# Stepwise mutation of a nanobody against molybdopterin synthase

The target is the molybdopterin synthase catalytic subunit from Roseibacillus: MFSITTQLIDPAPLIAAVESPSSGALVVFEGRVRNHHLGKDVIALNYTSHPTLAQSEGQKLVDETLAKFPDVEAIAATHRTGYLKVGEKAVAIAVSSPHRPAAFAACDYLAAQLKNRLPVWKEEHFADGEVSWTK

The starting binder is a nanobody: EVQLQESGGGLVQAGGSLRLSCAASGSLSRFQFAGWYRQAPGKQREVVAVINKRGSPFYVDSVKGRFTISRDNAKNTVYLQMNSLKPEDTAVYYCNVLYGVSLDDQEWGKGTLVTVSS

Predicted starting complex, target first:
Amino acid sequence: MFSITTQLIDPAPLIAAVESPSSGALVVFEGRVRNHHLGKDVIALNYTSHPTLAQSEGQKLVDETLAKFPDVEAIAATHRTGYLKVGEKAVAIAVSSPHRPAAFAACDYLAAQLKNRLPVWKEEHFADGEVSWTK
Amino acid sequence: EVQLQESGGGLVQAGGSLRLSCAASGSLSRFQFAGWYRQAPGKQREVVAVINKRGSPFYVDSVKGRFTISRDNAKNTVYLQMNSLKPEDTAVYYCNVLYGVSLDDQEWGKGTLVTVSS
């Protein structure tokens, strides 16, 4: 399951959504706002997304990941939009599977796919007042 | 309030190219998103590509590497360059703009037909 949220990310509901007696492995990934980029001090990020496309593409990527890693039991992920301060979570992923290797591989794959394919655009706000745009 | 007019559709052989244009009656700079959707006969309208206010595009997987969305702010026009066309690209193509992140604040064009023969 994939969701877009404007609220602070709490990974606990994601972990609960993928827990199972049949899964001995559970992996969690968090992408957080760093305090610098390209040698400059970052003070905040503003994420924008297309209102329906980010949700549908995120769910498609989760479904593709489950298909690519059939040993994985469940995946839950969320991406935050809006204004984020340094240290806040932009993305969280939870993956469960019977065994560790599949859980790690699927988590890493989905993290890369969300970064590259999710239609969420990032506006970095620097301490010097400059703003830059990335995907 | 803003009117959108698509052009550039037509009949083309598989492997061919077309360029669609979407002319807006007002300034494109006020829209957070502009995009192209398509609807094949008997199917639901689906997104093809969107471009944000800053010119950053997004493409669905079925068109990546073949289609390019772009904008010309001086002409208030959004383009869709379609290369390596396939029969499954046959559809009515619609231009769309969003003022913000709400679907209630959008405008649609009337559509232009693209037919790709095998």

Numbering runs sequentially along each chain, without an antibody scheme. All structures and binding effects here are a model's predictions, plausible but unmeasured.

The site on the target joins a helical stretch, including Pro51, Thr52, Leu53 and Glu57, to loop residues such as Ser49, His50 and Pro119 and the strand residues Trp121 and Trp133. The binder's CDR2 lies against Leu53 and both tryptophans, CDR1 meets Ser49, His50 and Trp121, and CDR3 covers Pro51. In the binder's framework, Tyr37 hydrogen-bonds to target His50, and Asp61 forms salt bridges with target Lys60 and Arg117.

Each step mutates the baseline, meaning the best design so far.

## Step 1: Leu103Phe

Leu103 in CDR3, which rests against target Pro51 and Thr52, becomes phenylalanine. Predicted affinity falls, and the model cannot place the variant reliably. The rigid ring may fit poorly against the start of the helix, so leucine stays.

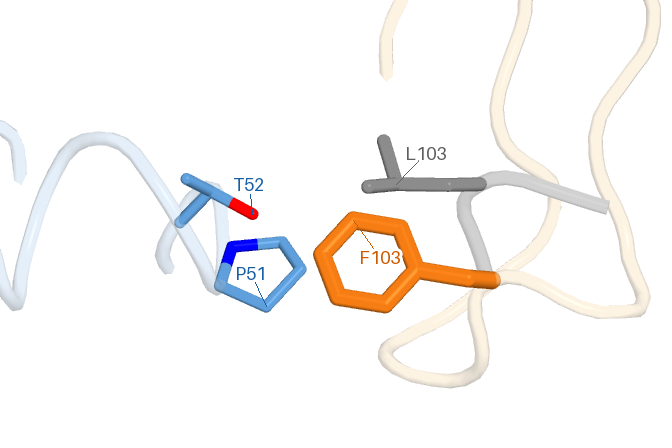
Leu103Phe beside target Pro51 and Thr52, with the old side chain gray, the new one orange and target residues blue. Throughout, dashed lines are the polar contacts of just the one model drawn; the discussion ignores those that don't recur across predictions.

## Step 2: Arg54Ala

Arg54Ala shortens a CDR2 side chain that lies on target Trp133. The mutation is predicted to be tolerated, without improving the baseline. Alanine still touches Trp133, and binder Gln32 gains a hydrogen bond to target Thr48. The positive charge seems dispensable, though the baseline keeps arginine.

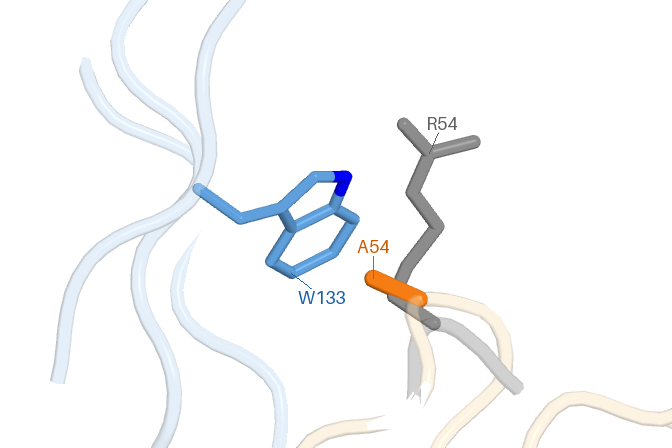
Arg54Ala with target Trp133.

## Step 3: Leu98Ile

Leu98 in CDR3 contacts target His50 and Pro51 and is exchanged for isoleucine. Predicted affinity holds about level. Both contacts survive, and binder Phe33 now reaches Pro51 too, suggesting that either branching pattern fits at this size. The baseline is unchanged.

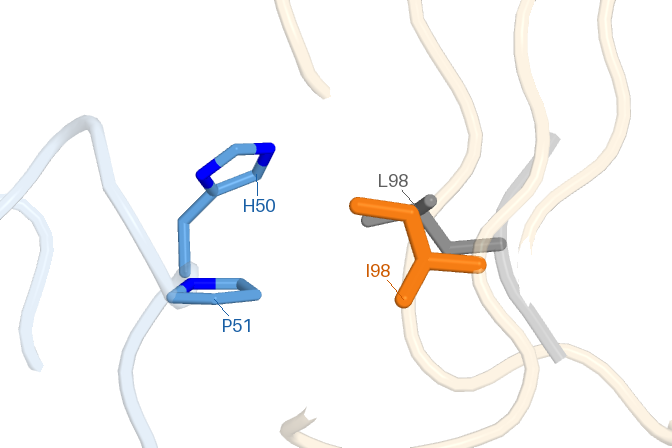
Leu98Ile with target His50 and Pro51.

## Step 4: Val50Gly, Arg54Ser and Val101Ile

These mutations replace binder Val50, which sits against target His50 and Leu53; Arg54, against Trp133; and Val101, which grazes Ser49 and Pro51. The variant is a poorer predicted binder, lacks a dependable pose and is dropped. Glycine may leave a hollow where valine made hydrophobic contact, but the three effects cannot be separated.

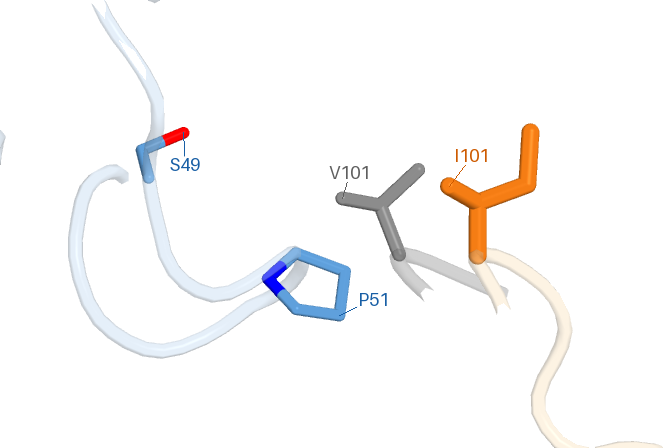
Val101Ile, overlaid on the earlier design's pose, with target Ser49 and Pro51.

## Step 5: Phe58Met

Phe58 in CDR2, whose ring touches target Leu53, Glu57, Pro119 and Trp121, becomes methionine. Predicted affinity rises, and this variant becomes the baseline.

Met58 keeps Pro119 and Trp121 but trades the helix contacts for target Val120 and Lys135. Elsewhere, binder Val47 meets target Thr52, while target Glu57 gains contact with binder Val60 and a backbone hydrogen bond with Asp61. The binder loses Tyr37's hydrogen bond to His50, Asp61's salt bridge with Lys60 and Leu103's close contact with Thr52. Flexible methionine probably lets the whole interface settle differently.

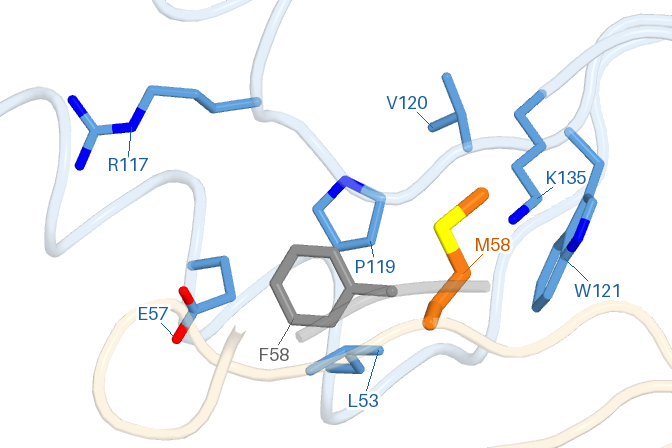
Phe58Met among target Leu53, Glu57, Arg117, Pro119, Val120, Trp121 and Lys135.

## Step 6: Phe33Trp

Phe33Trp enlarges a CDR1 ring that nestles against target Ser49, His50 and Trp121. This is predicted to weaken binding, and no trustworthy complex emerges. The space is probably too tight for an indole, and the baseline stands.

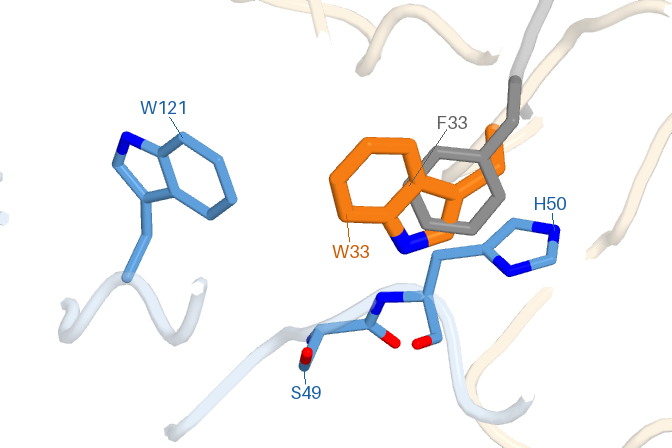
Phe33Trp with target Ser49, His50 and Trp121.

## Step 7: Phe33Tyr

Phe33Tyr adds a hydroxyl to the same ring, beside target Ser49, His50 and Trp121. This is predicted to strengthen binding and is carried forward. Tyr33 preserves the ring's contacts and hydrogen-bonds to the Ser49 backbone. The likely benefit is a polar anchor gained with little extra bulk.

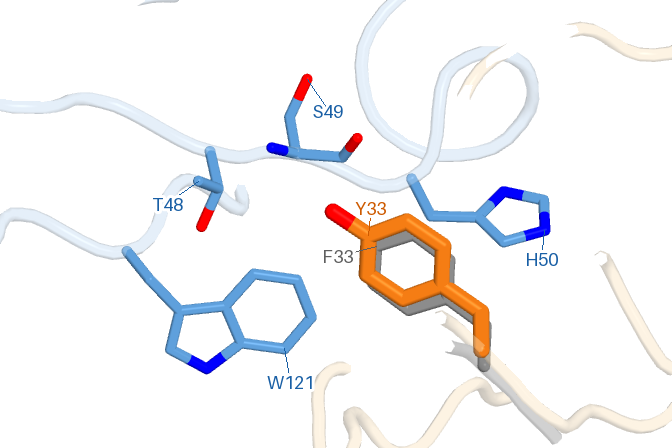
Phe33Tyr with target Thr48, Ser49, His50 and Trp121.

## Step 8: Tyr33His, Arg54Asp and Tyr59Val

This step changes binder Tyr33, bonded to target Ser49; Arg54, resting on Trp133; and Tyr59, which brushes Leu53. By the model, the variant is far less likely to bind, and it is discarded without a credible pose. Histidine may be too short for tyrosine's hydrogen bond, and aspartate may suit Trp133 poorly, but no mutation can be blamed individually.

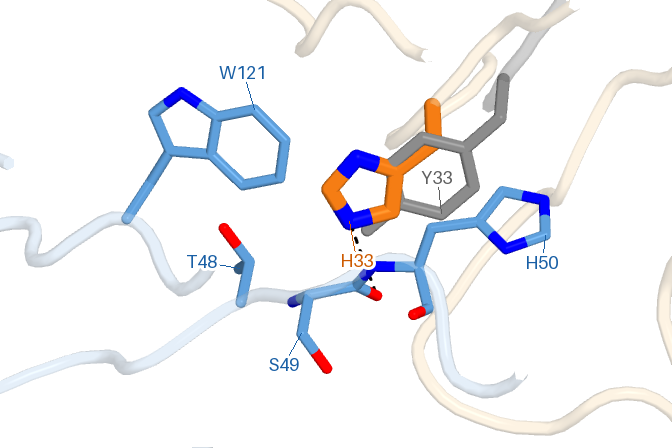
Tyr33His with target Thr48, Ser49, His50 and Trp121.

## Step 9: Asn52Arg, Met58Leu and Leu98Phe

Before these mutations, binder Asn52 touches target Trp121, Met58 spans Pro119 through Trp121, and Leu98 meets Pro51. Predicted affinity falls steeply, so none is kept. There is no reliable structure to inspect. Arginine and phenylalanine could crowd the interface, and branched leucine may lack methionine's reach.

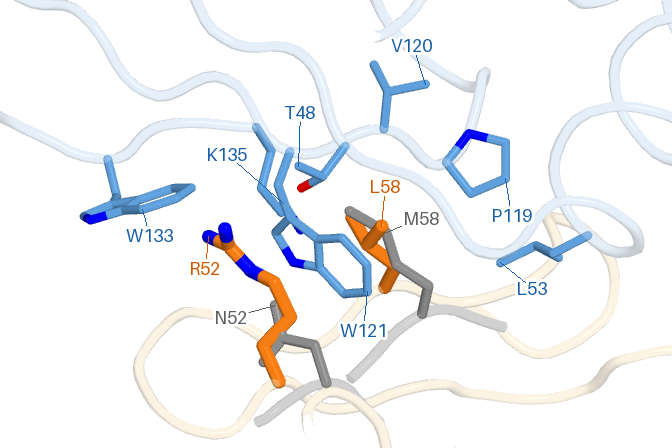
Met58Leu and Asn52Arg with target residues including Pro119, Val120, Trp121 and Trp133.

## Step 10: Val101Gly

Val101Gly removes a CDR3 side chain that only skims target Pro51. Predicted binding is essentially unchanged, and the baseline keeps valine. Glycine makes the same marginal contact, so this side chain probably contributes little.

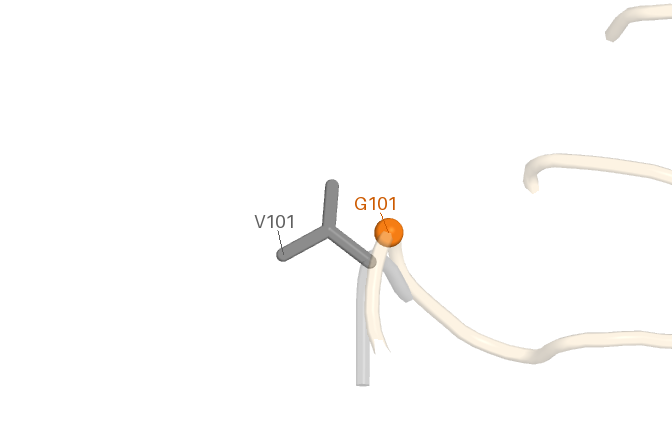
Val101Gly, with no target residue near enough to draw.

## Step 11: Arg54Met

Binder Arg54, still against target Trp133, becomes methionine. The mutation is predicted to be damaging and is not adopted. Met54 makes no lasting contact with the target. Since alanine kept Trp133 and was tolerated on an earlier baseline, the lost contact is a likelier cause than the lost charge.

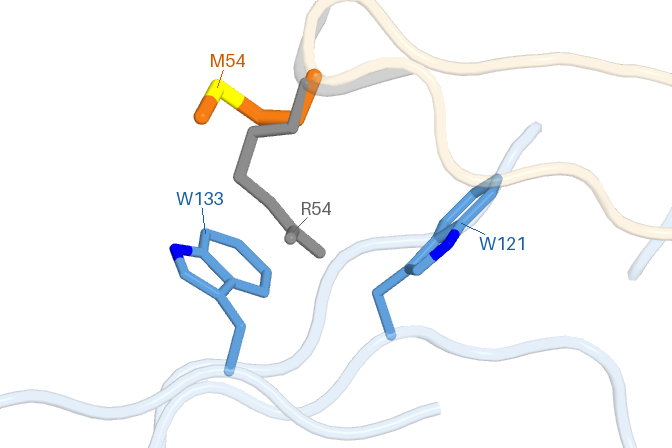
Arg54Met with target Trp121 and Trp133.

## Step 12: Tyr59Phe

Tyr59Phe takes the hydroxyl off a CDR2 residue at the edge of target Leu53. The result is an equivalent predicted binder, leaving the baseline as it is. Phenylalanine touches Leu53 just as lightly, which suggests the hydroxyl matters little.

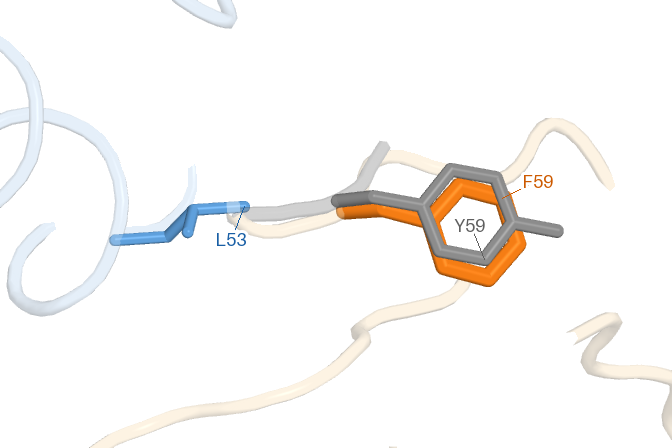
Tyr59Phe with target Leu53.

## Step 13: Val50Met, Pro57Asn and Leu103Met

Of the binder residues replaced here, Val50 presses against target His50, Leu53 and Trp121, while Pro57 grazes Trp121 and Leu103 grazes Pro51 and Thr52. The combination is predicted to weaken binding greatly, yields no convincing pose and is set aside. Methionine may overfill position 50, or losing proline may loosen CDR2; this step cannot tell which.

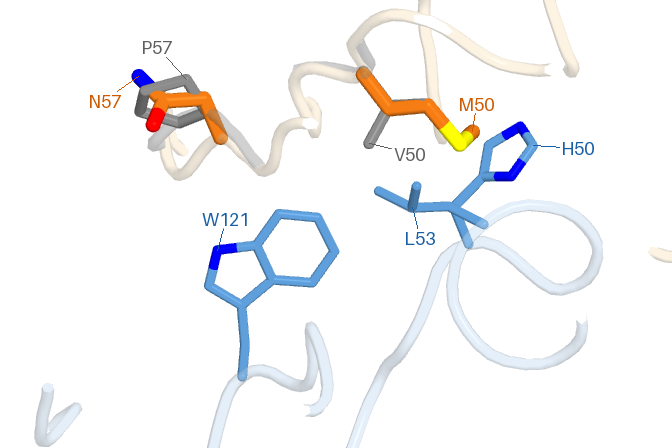
Val50Met and Pro57Asn, overlaid on the earlier design's pose, with target His50, Leu53 and Trp121.

## Step 14: Asn52Asp

Asn52Asp turns a CDR2 amide lying on target Trp121 into a carboxylate. The variant is a far poorer predicted binder that the model cannot dock with confidence, so asparagine stays. Because shape hardly changes, the likely cost is stripping water from a charge beside the indole. That would also fit the step containing Asn52Arg.

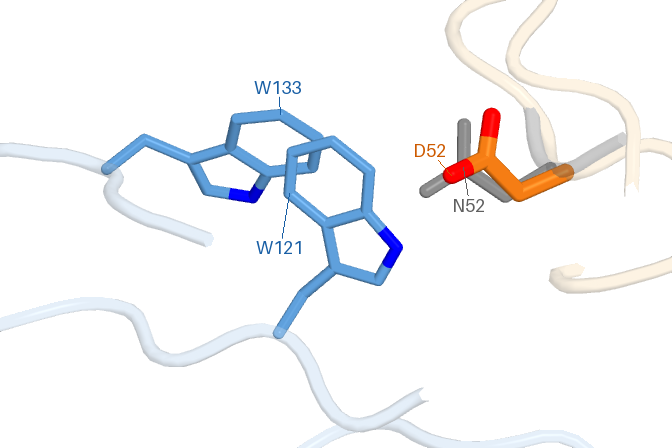
Asn52Asp with target Trp121 and Trp133.

## Step 15: Gln32Glu, Lys53Ser and Tyr59Phe

These mutations alter Gln32 in CDR1 and Lys53 in CDR2, neither in steady contact with the target, plus binder Tyr59, which brushes target Leu53. Together they are predicted to be advantageous, and all enter the baseline.

Glu32 and Ser53 find no stable partners either, and Phe59 remains peripheral, so contacts do not explain the gain. Tyr59Phe alone was neutral, which points to the other mutations or the combination, perhaps through a more negative net charge.

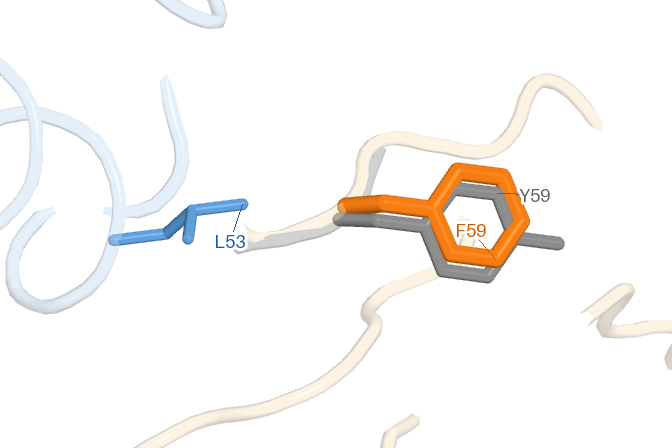
Tyr59Phe beside target Leu53.

## The resulting design

The best design carries Gln32Glu, Phe33Tyr, Lys53Ser, Phe58Met and Tyr59Phe: EVQLQESGGGLVQAGGSLRLSCAASGSLSRFEYAGWYRQAPGKQREVVAVINSRGSPMFVDSVKGRFTISRDNAKNTVYLQMNSLKPEDTAVYYCNVLYGVSLDDQEWGKGTLVTVSS

It is a far better predicted binder than the starting nanobody, although confidence in its modelled interface is moderate.

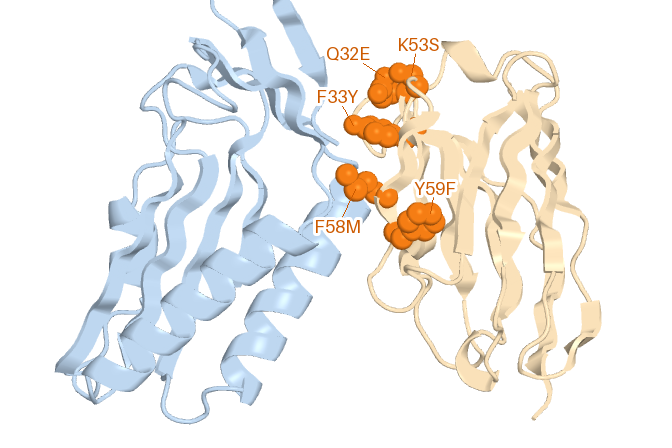
The final complex, with the target pale blue, the binder pale orange and side chains that differ from the start as orange spheres.

## What this target wants from a binder

The predictions favor snug, uncharged side chains around target His50, Leu53 and Trp121. The clearest preferences are tyrosine at binder position 33, combining ring contact with a hydrogen bond to the target's Ser49 backbone, and flexible methionine at 58, reaching target Pro119 through Trp121 and Lys135.

Around these, the modelled binder keeps neutral Asn52 and hydrogen-bonding Ser56 on target Trp121, Val47 and Val50 on Leu53, and Asp61 paired with Arg117. Position 54 appears to need contact with target Trp133, which arginine or alanine supplies, and position 98 accepts leucine or isoleucine against Pro51.

The predictions disfavor tryptophan at binder position 33, aspartate at 52, methionine at 54 and phenylalanine at 103. Resizing Val50 also looks risky, though that evidence comes only from combined mutations.